The target is the helix-turn-helix type 11 domain protein from Methanococcus aeolicus.

Target sequence: MEQNKQNNNSNINIDFWTFLEQCYNNNVKIDLGHLKILTALLHSNSNYVSGEYLKKCIDRDSRGAVHKRIRDLKILGFEIVTKSGNFGGYKLIKIPEWFKLSGY

Starting binder sequence: PSRLEIKKAYYEQARRAKENRGSPEAYFLLVKAAVFLIILGEYEKAEKLLDAIDKGVEVGIDTLEQIVEEEEQ

Co-folded model of the target and the binder:
């Protein structure tokens, strides 16, 4: 349900271990491509990012590689919407609670 | 965890990655640093580091050191 680690003596790596735990529990094998896509979506500040741009970000030859990683991010709890049209675009509209910083 | 705690963890991974140059662990430390940058909202820095790691662990270490040095200015 929520992170419940000892905060006073917490291992500074706890947010990263929570990230890995979510990946493991959801059978998502994350790589640099996922992180690059997530970063690009976050950096766009809720604007649409084209599939072609994301394909270049992960240096892959196919939109399939982008689609698979977007699906994985959705499984992890990132709410991503798509826009129809020429290749469409992706917009991150909500991050999961386990990804948020406390106190902000 | 608090923003301050994550920021401390980020600097710790940067230090450890440099100390572990040539070791398989360095890659993991660089990825951790990138994740912490993303959580901190430092997306431009995260993008730069991720691109560097993709080119090679040594490039990642050098780039992360540069990012940290620029933060101290």
């Amino acid at each position: 349900m929520e992170q419940n680690k000892q905060n006073n003596n917490s291992n500074i790596n706890i947010d990263f271990w929570t990230f890995l735990e979510q990946c493991y529990n959801n059978n998502v094998k994350i790589d640099l491509g996922h992180l690059k896509i997530l970063t690009a979506l976050l950096h766009s500040n809720s604007n649409y990012v084209s599939g072609e741009y994301l394909k270049k970000c992960i240096d892959r030859d196919s939109r399939g590689a982008v689609h698979k990683r977007i699906r994985d991010l959705k499984i992890l709890g990132f709410e991503i919407v798509t826009k129809s049209g020429n290749f469409g675009g992706y917009k991150l509209i909500k991050i999961p609670e386990w990804f948020k910083l406390s106190g902000y | 965890p608090s923003r301050l705690e994550i920021k401390k963890a980020y600097y710790e991974q940067a230090r450890r990655a440099k100390e572990n140059r040539g070791s398989p662990e360095a890659y993991f430390l660089l990825v951790k640093a990138a994740v912490f940058l993303i959580i901190l909202g430092e997306y431009e820095k995260a993008e730069k580091l991720l691109d560097a790691i993709d080119k090679g662990v040594e490039v990642g270490i050098d780039t992360l050191e540069q990012i940290v040095e620029e933060e101290e200015q």

All structures and binding outcomes described here are computational predictions, and none has been measured.

## Variant 1: D51N

The mutation D51N left the modelled interface essentially unchanged. Asp51, on the binder's third helix, had formed a salt bridge with target Lys36. Asparagine, similar in size but neutral, reached the same lysine through a hydrogen bond, which suggested that the charge was dispensable here. The starting design remained the parent.

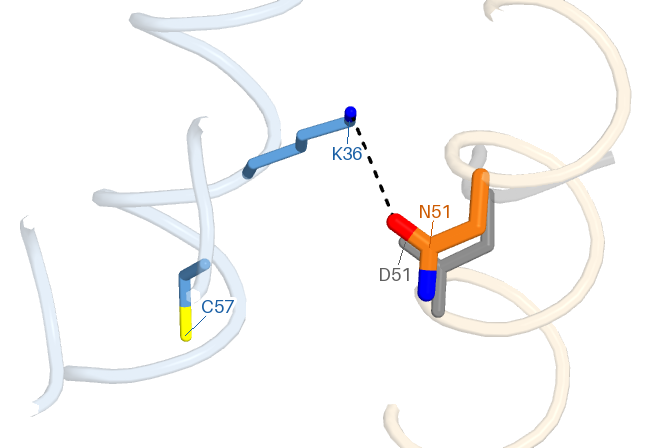
D51N beside target Lys36 and Cys57, with the old side chain in gray, the new one in orange and target residues in blue. Throughout, dashed lines are the polar contacts of just the one model drawn; the text follows the consensus of the predictions, so the two can differ.

## Variant 2: E47L

With E47L, the modelled interface held steady. Glu47, also on helix 3, had rested against target Thr39 and His43 and hydrogen-bonded to the histidine. Leucine could not make that bond and lay against target Lys36 and Thr39, while binder Glu44 came into contact with His43. The new packing may have offset the lost polar interaction. The mutation was not kept.

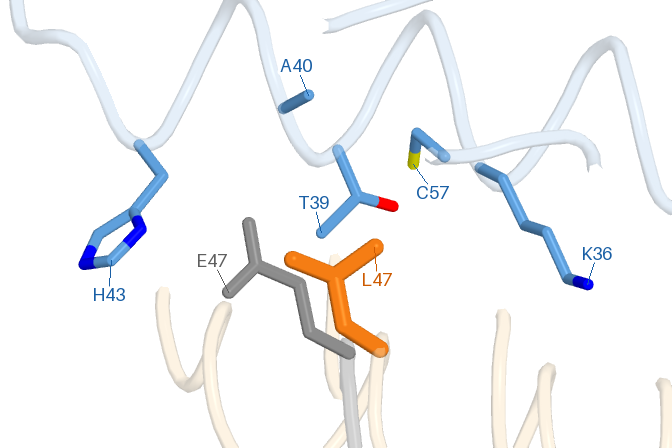
E47L with target Lys36, Thr39, Ala40 and His43.

## Variant 3: F28S and D54Y

Together, F28S and D54Y caused the modelled interface to deteriorate sharply. On helix 2, Phe28 had packed against target Phe16, whereas the small, polar serine found no lasting partner. On helix 3, Tyr54 preserved the aspartate's packing with target Leu32 and Lys36, reached Asp59 and hydrogen-bonded to the backbone of Ile58, but it gave up the salt bridge to Lys36. Either the lost aromatic contact or the lost ion pair could have been responsible. Both mutations were discarded.

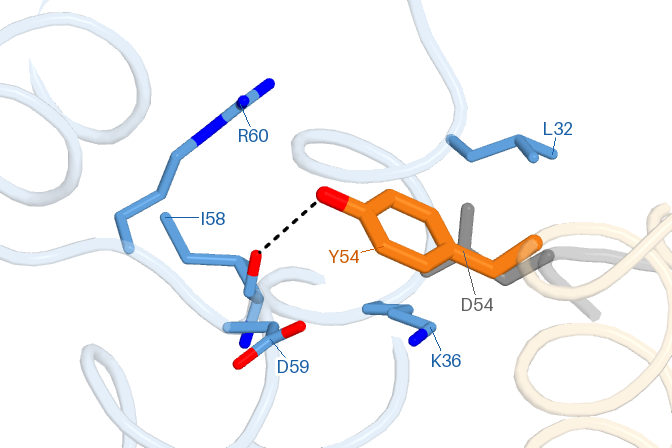
D54Y among target Leu32, Lys36, Ile58 and Asp59.

## Variant 4: E47W

The modelled interface deteriorated with E47W. The indole ring touched target Lys36, Thr39 and Cys57 but abandoned His43, and binder Tyr43 lost its contact with target Thr39. Since leucine had given up the same hydrogen bond without penalty, the likelier cause was the bulk of tryptophan disturbing the neighboring packing. The parent kept Glu47.

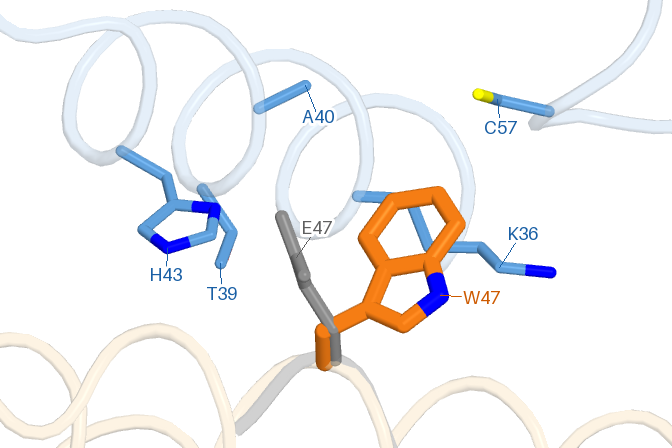
E47W with target Lys36, Thr39, His43 and Cys57.

## Variant 5: D54V

Introduced alone, D54V made the modelled interface deteriorate. Valine still touched target Leu32, but both the packing and the salt bridge with target Lys36 disappeared, and binder Tyr43 again parted from target Thr39. A branched hydrocarbon has no way to pair with a lysine's amino group, so the result suggested that the carboxylate mattered more at position 54 than at 51. Asp54 was retained.

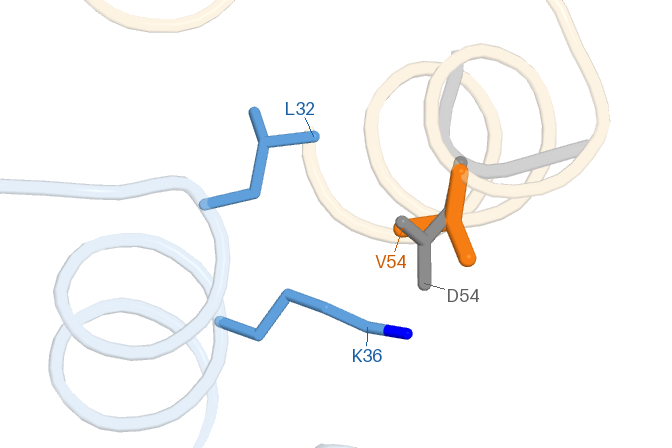
D54V beside target Leu32 and Lys36.

## Variant 6: F28Y

F28Y made no appreciable difference to the modelled interface. Tyrosine packed against target Phe16 as phenylalanine had, so the ring apparently served equally well with an added hydroxyl. Elsewhere, binder Pro1 and Ile6 gained contact with target Ile12, and binder Glu47 stopped packing against target His43. The parent stayed the same.

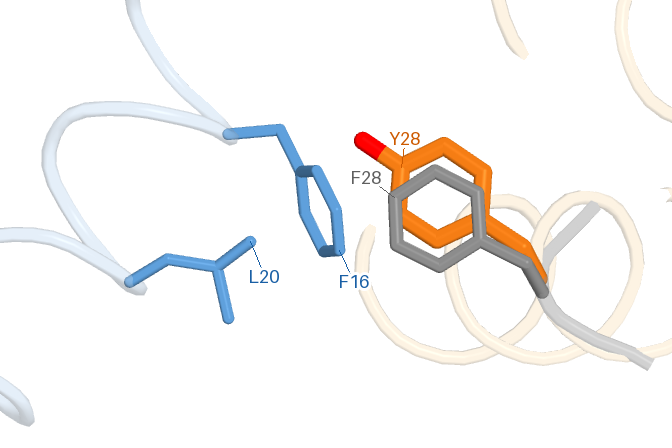
F28Y near target Phe16 and Leu20.

## Variant 7: Y27R and F36Y

When Y27R and F36Y were combined on helix 2, the modelled interface improved. Arg27 only grazed target Leu32, like the tyrosine before it, and Tyr36 kept the phenylalanine's contact with target Phe16. Binder Glu47 no longer packed against target His43. These contacts did not explain the gain. The new hydroxyl at position 36 could offer a hydrogen bond, and arginine altered the surface charge, but neither mutation was tested alone. The double mutant became the parent.

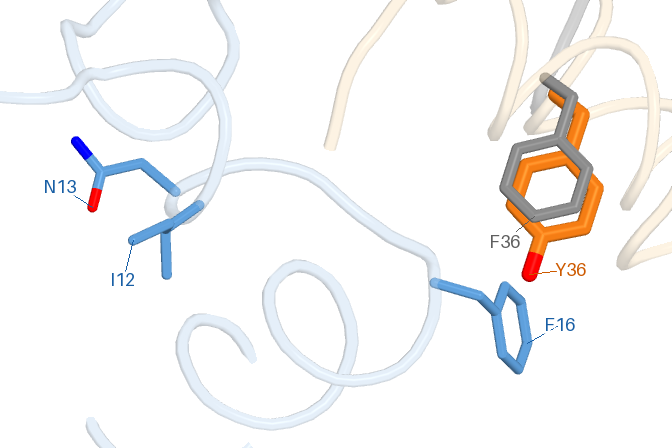
F36Y with target Ile12, Asn13 and Phe16.

## Variant 8: D51N

Repeated in the new parent, D51N again left the modelled interface about where it had been. This time the salt bridge gave way to mere glancing contact with target Lys36 and Cys57, and binder Pro1 lost touch with target Asp15. Even a hydrogen bond from position 51 thus seemed unnecessary, perhaps because binder Asp54 could still pair with the lysine. The mutation was not adopted.

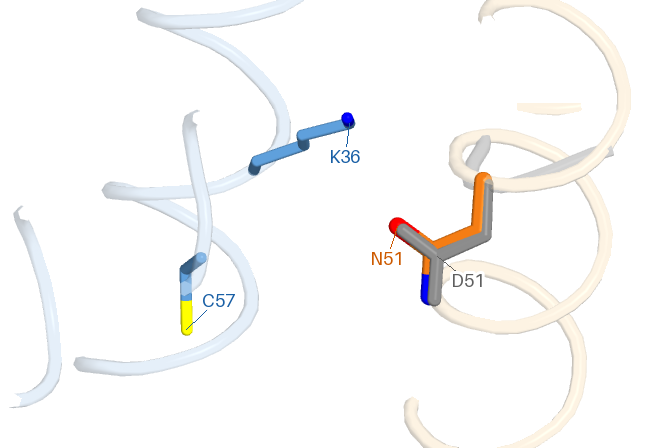
D51N in the new parent, near target Lys36 and Cys57.

## Variant 9: Y43L and D54H

A large deterioration of the modelled interface followed Y43L and D54H, both on helix 3. Leu43 met the same target residues as tyrosine had, Thr39, Leu42 and His43, though with a smaller side chain. His54 only brushed target Leu32, Lys36 and Asp59, losing the aspartate's close packing and salt bridge. New contacts with target Ile12, including a hydrogen bond from binder Tyr36 to its backbone, did not compensate. The result was consistent with a need for Asp54, although Y43L may have contributed. Neither was carried forward.

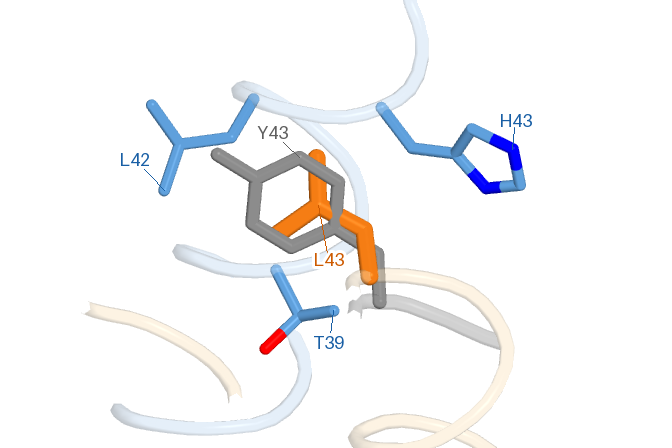
Y43L against target Thr39, Leu42 and His43.

## Variant 10: K32F

K32F led the modelled interface to deteriorate. Binder Lys32, on helix 2, had packed against target Phe16, and the new ring did so too. However, binder Phe28 lost its own contact with Phe16, and binder Pro1 left target Ile14. A rigid ring one helical turn from Phe28 probably crowded a site already flanked by aromatic side chains. The parent was unchanged.

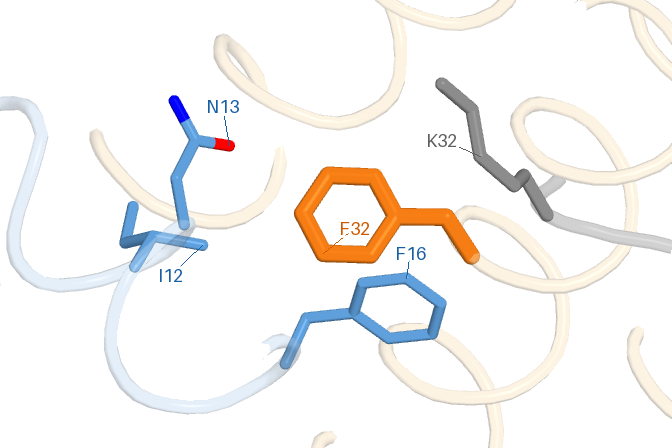
K32F with target Ile12, Asn13 and Phe16.

## Variant 11: Y36W

The modelled interface also deteriorated with Y36W. Binder Tyr36 had lain against target Phe16, but tryptophan contacted target Asp15 instead. The larger ring system apparently did not fit where phenylalanine and tyrosine had, and it exchanged a hydrophobic partner for a charged one. Tyr36 stayed in place.

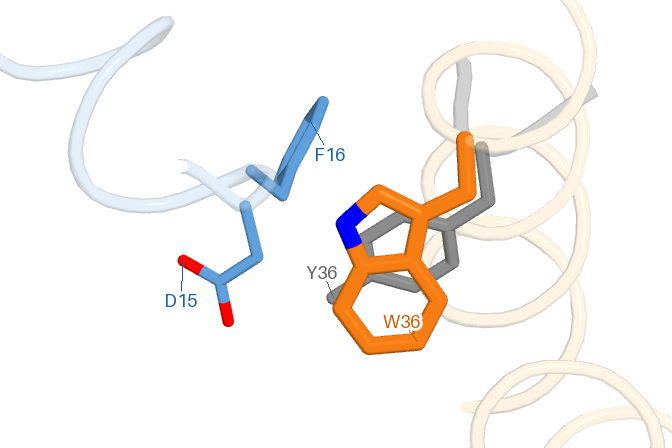
Y36W beside target Asp15 and Phe16.

## Variant 12: I38Y

With I38Y, the modelled interface deteriorated severely. Ile38, on helix 2, had nestled against target Leu35 and Phe99. The variant could not be placed reliably on the target, so its new contacts were unknown. A plausible explanation was that a long ring with a polar tip could not occupy a snug hydrophobic space suited to isoleucine. The mutation was rejected.

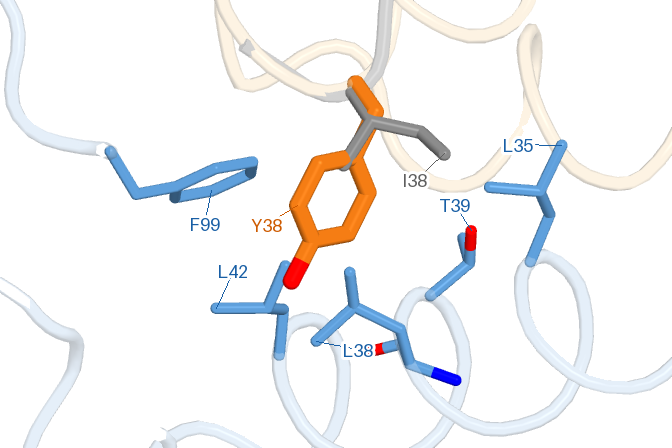
I38Y, overlaid on the parent's pose, among target Leu35, Leu38, Thr39, Leu42 and Phe99.

## Variant 13: K32A

The mutation K32A improved the modelled interface. Alanine still touched target Phe16, as the much longer lysine had, and its neighbors gained contacts: binder Val31 with Phe16, Phe28 with target Leu20, and Tyr36 with target Asp15. Taken with K32F, this suggested that a small side chain let helix 2 settle more closely around Phe16. Removing a charge from a hydrophobic patch may also have helped. This variant became the parent, carrying Y27R, F36Y and K32A.

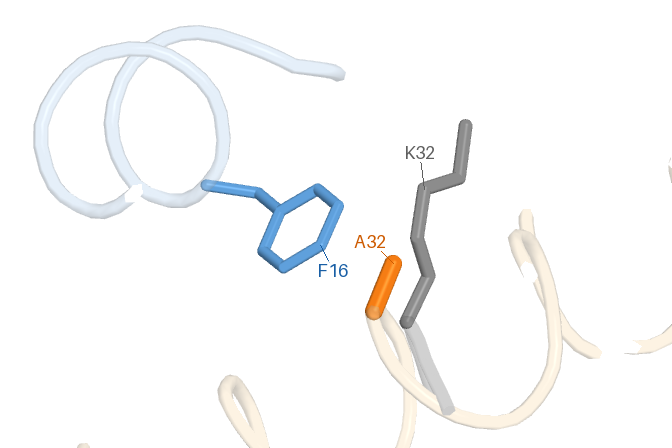
K32A against target Phe16.

## Variant 14: E5L and D51A

The pair E5L and D51A had little effect on the modelled interface. Glu5, on helix 1, had only skimmed target Asn11, and leucine made no persistent contact. Ala51 lost the salt bridge and scarcely reached target Lys36. Position 5 appeared peripheral, and the result agreed with both D51N variants in suggesting that this ion pair was expendable. Neither mutation was kept.

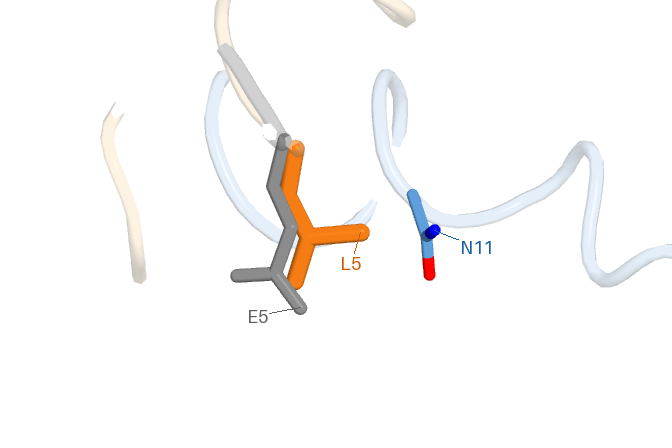
E5L near target Asn11.

## Variant 15: I6F

Under I6F, the modelled interface deteriorated. Ile6, on helix 1, had packed against target Asp15 and Leu101, and phenylalanine touched the same residues. The contacts therefore gave no clear reason, although a flat, larger ring may have fitted less well than the branched aliphatic chain. The parent retained Ile6.

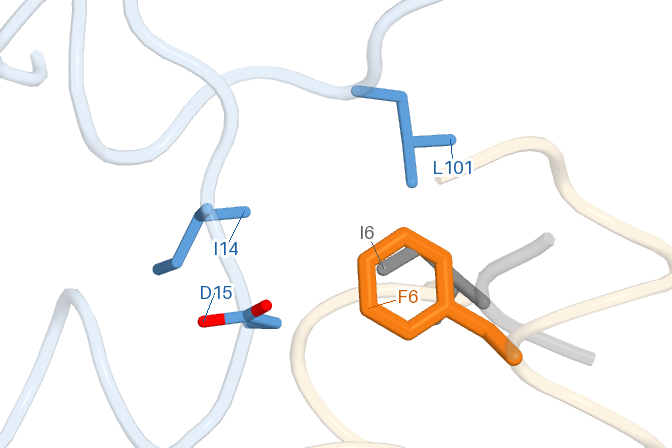
I6F with target Ile14, Asp15 and Leu101.

## Variant 16: E47K

The charge reversal E47K left the modelled interface much as before. Binder Glu47 had packed against target Thr39 and hydrogen-bonded to target His43, whereas lysine lost the bond and made only marginal contact with Thr39. Neither the negative charge nor the hydrogen bond appeared to contribute much. The mutation was set aside.

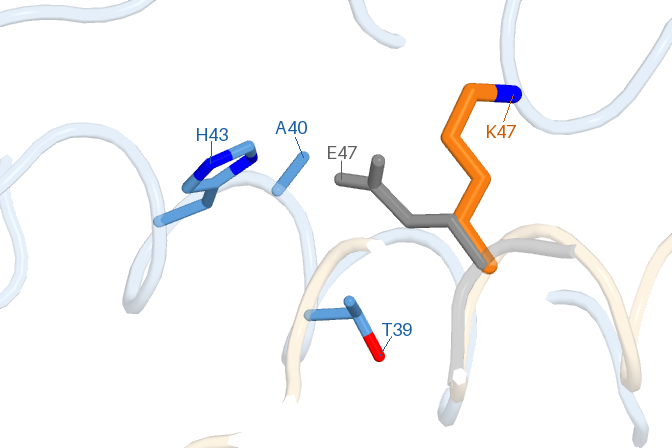
E47K near target Thr39, Ala40 and His43.

## Variant 17: E47H

No clear change in the modelled interface came from E47H. Histidine lay against target Thr39 and Ala40 without the glutamate's hydrogen bond to target His43. Its compact ring was accommodated where tryptophan had not been, which pointed to size as the limit at this position. Glu47 remained in the parent.

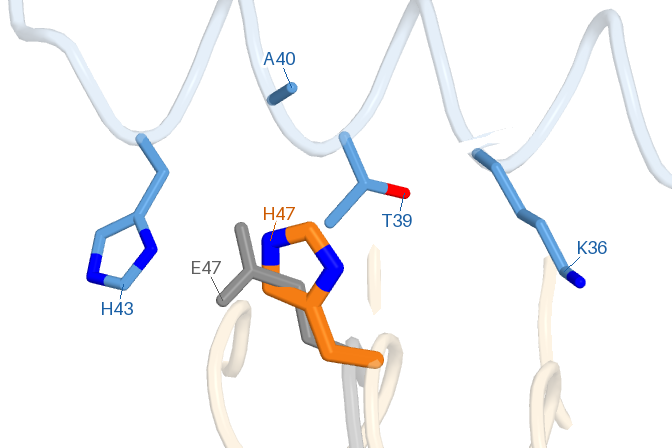
E47H with target Lys36, Thr39, Ala40 and His43.

## Variant 18: E5Q and E47I

The modelled interface stayed level with E5Q and E47I. Gln5 lost the glutamate's faint contact with target Asn11 and found no stable replacement. Ile47, like leucine earlier, traded the hydrogen bond to target His43 for packing against target Lys36, while keeping Thr39. Both positions again seemed permissive, and neither mutation was adopted.

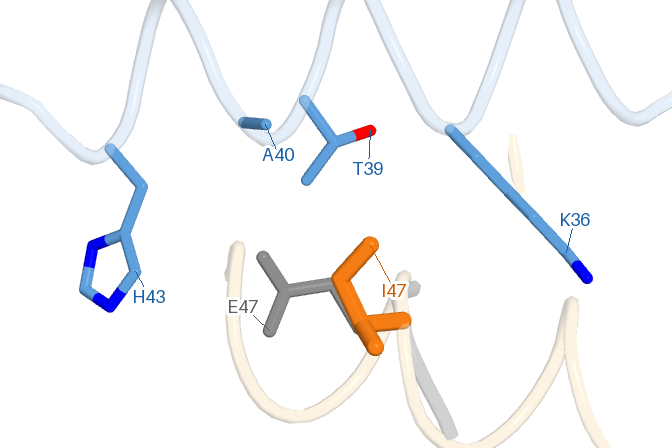
E47I with target Lys36, Thr39, Ala40 and His43.

## The final design

The best design was variant 13, with Y27R, K32A and F36Y, all on helix 2. Its interface was predicted with confidence and was an improvement over that of the starting design.

Final binder sequence: PSRLEIKKAYYEQARRAKENRGSPEARFLLVAAAVYLIILGEYEKAEKLLDAIDKGVEVGIDTLEQIVEEEEQ

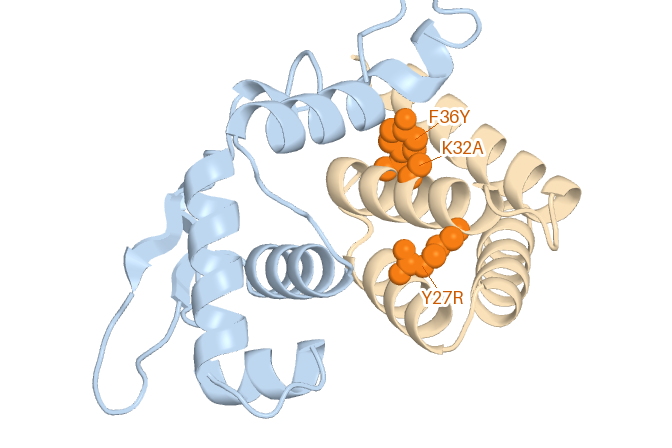
The final complex, with the target in pale blue, the binder in pale orange and the side chains that differ from the start as orange spheres.

Against this target, the predictions favored a closely fitted hydrophobic surface around Phe16, supplied by binder Phe28, Val31, Ala32, Val35 and Tyr36. Position 32 did best with a small side chain, and position 28 accepted either phenylalanine or tyrosine. In the final model, Tyr36 also hydrogen-bonded to the backbone of target Ile12, although its benefit was never separated from that of Arg27.

Aliphatic side chains were preferred at binder positions 38, against target Leu35 and Phe99, and 6, against target Leu101. Binder Ile39, Leu50 and Ile53 extended the hydrophobic surface but were not varied, and Tyr43, against target Thr39, Leu42 and His43, was never changed alone.

Among the polar contacts, the predictions favored keeping binder Asp54 paired with target Lys36, since every variant that replaced it deteriorated. Binder positions 5, 47 and 51 tolerated several kinds of side chain without gain. The changes to avoid, according to the models, were loss of the aspartate at 54 and added bulk in the form of phenylalanine at 6 or 32, tryptophan at 36 or 47, and especially tyrosine at 38.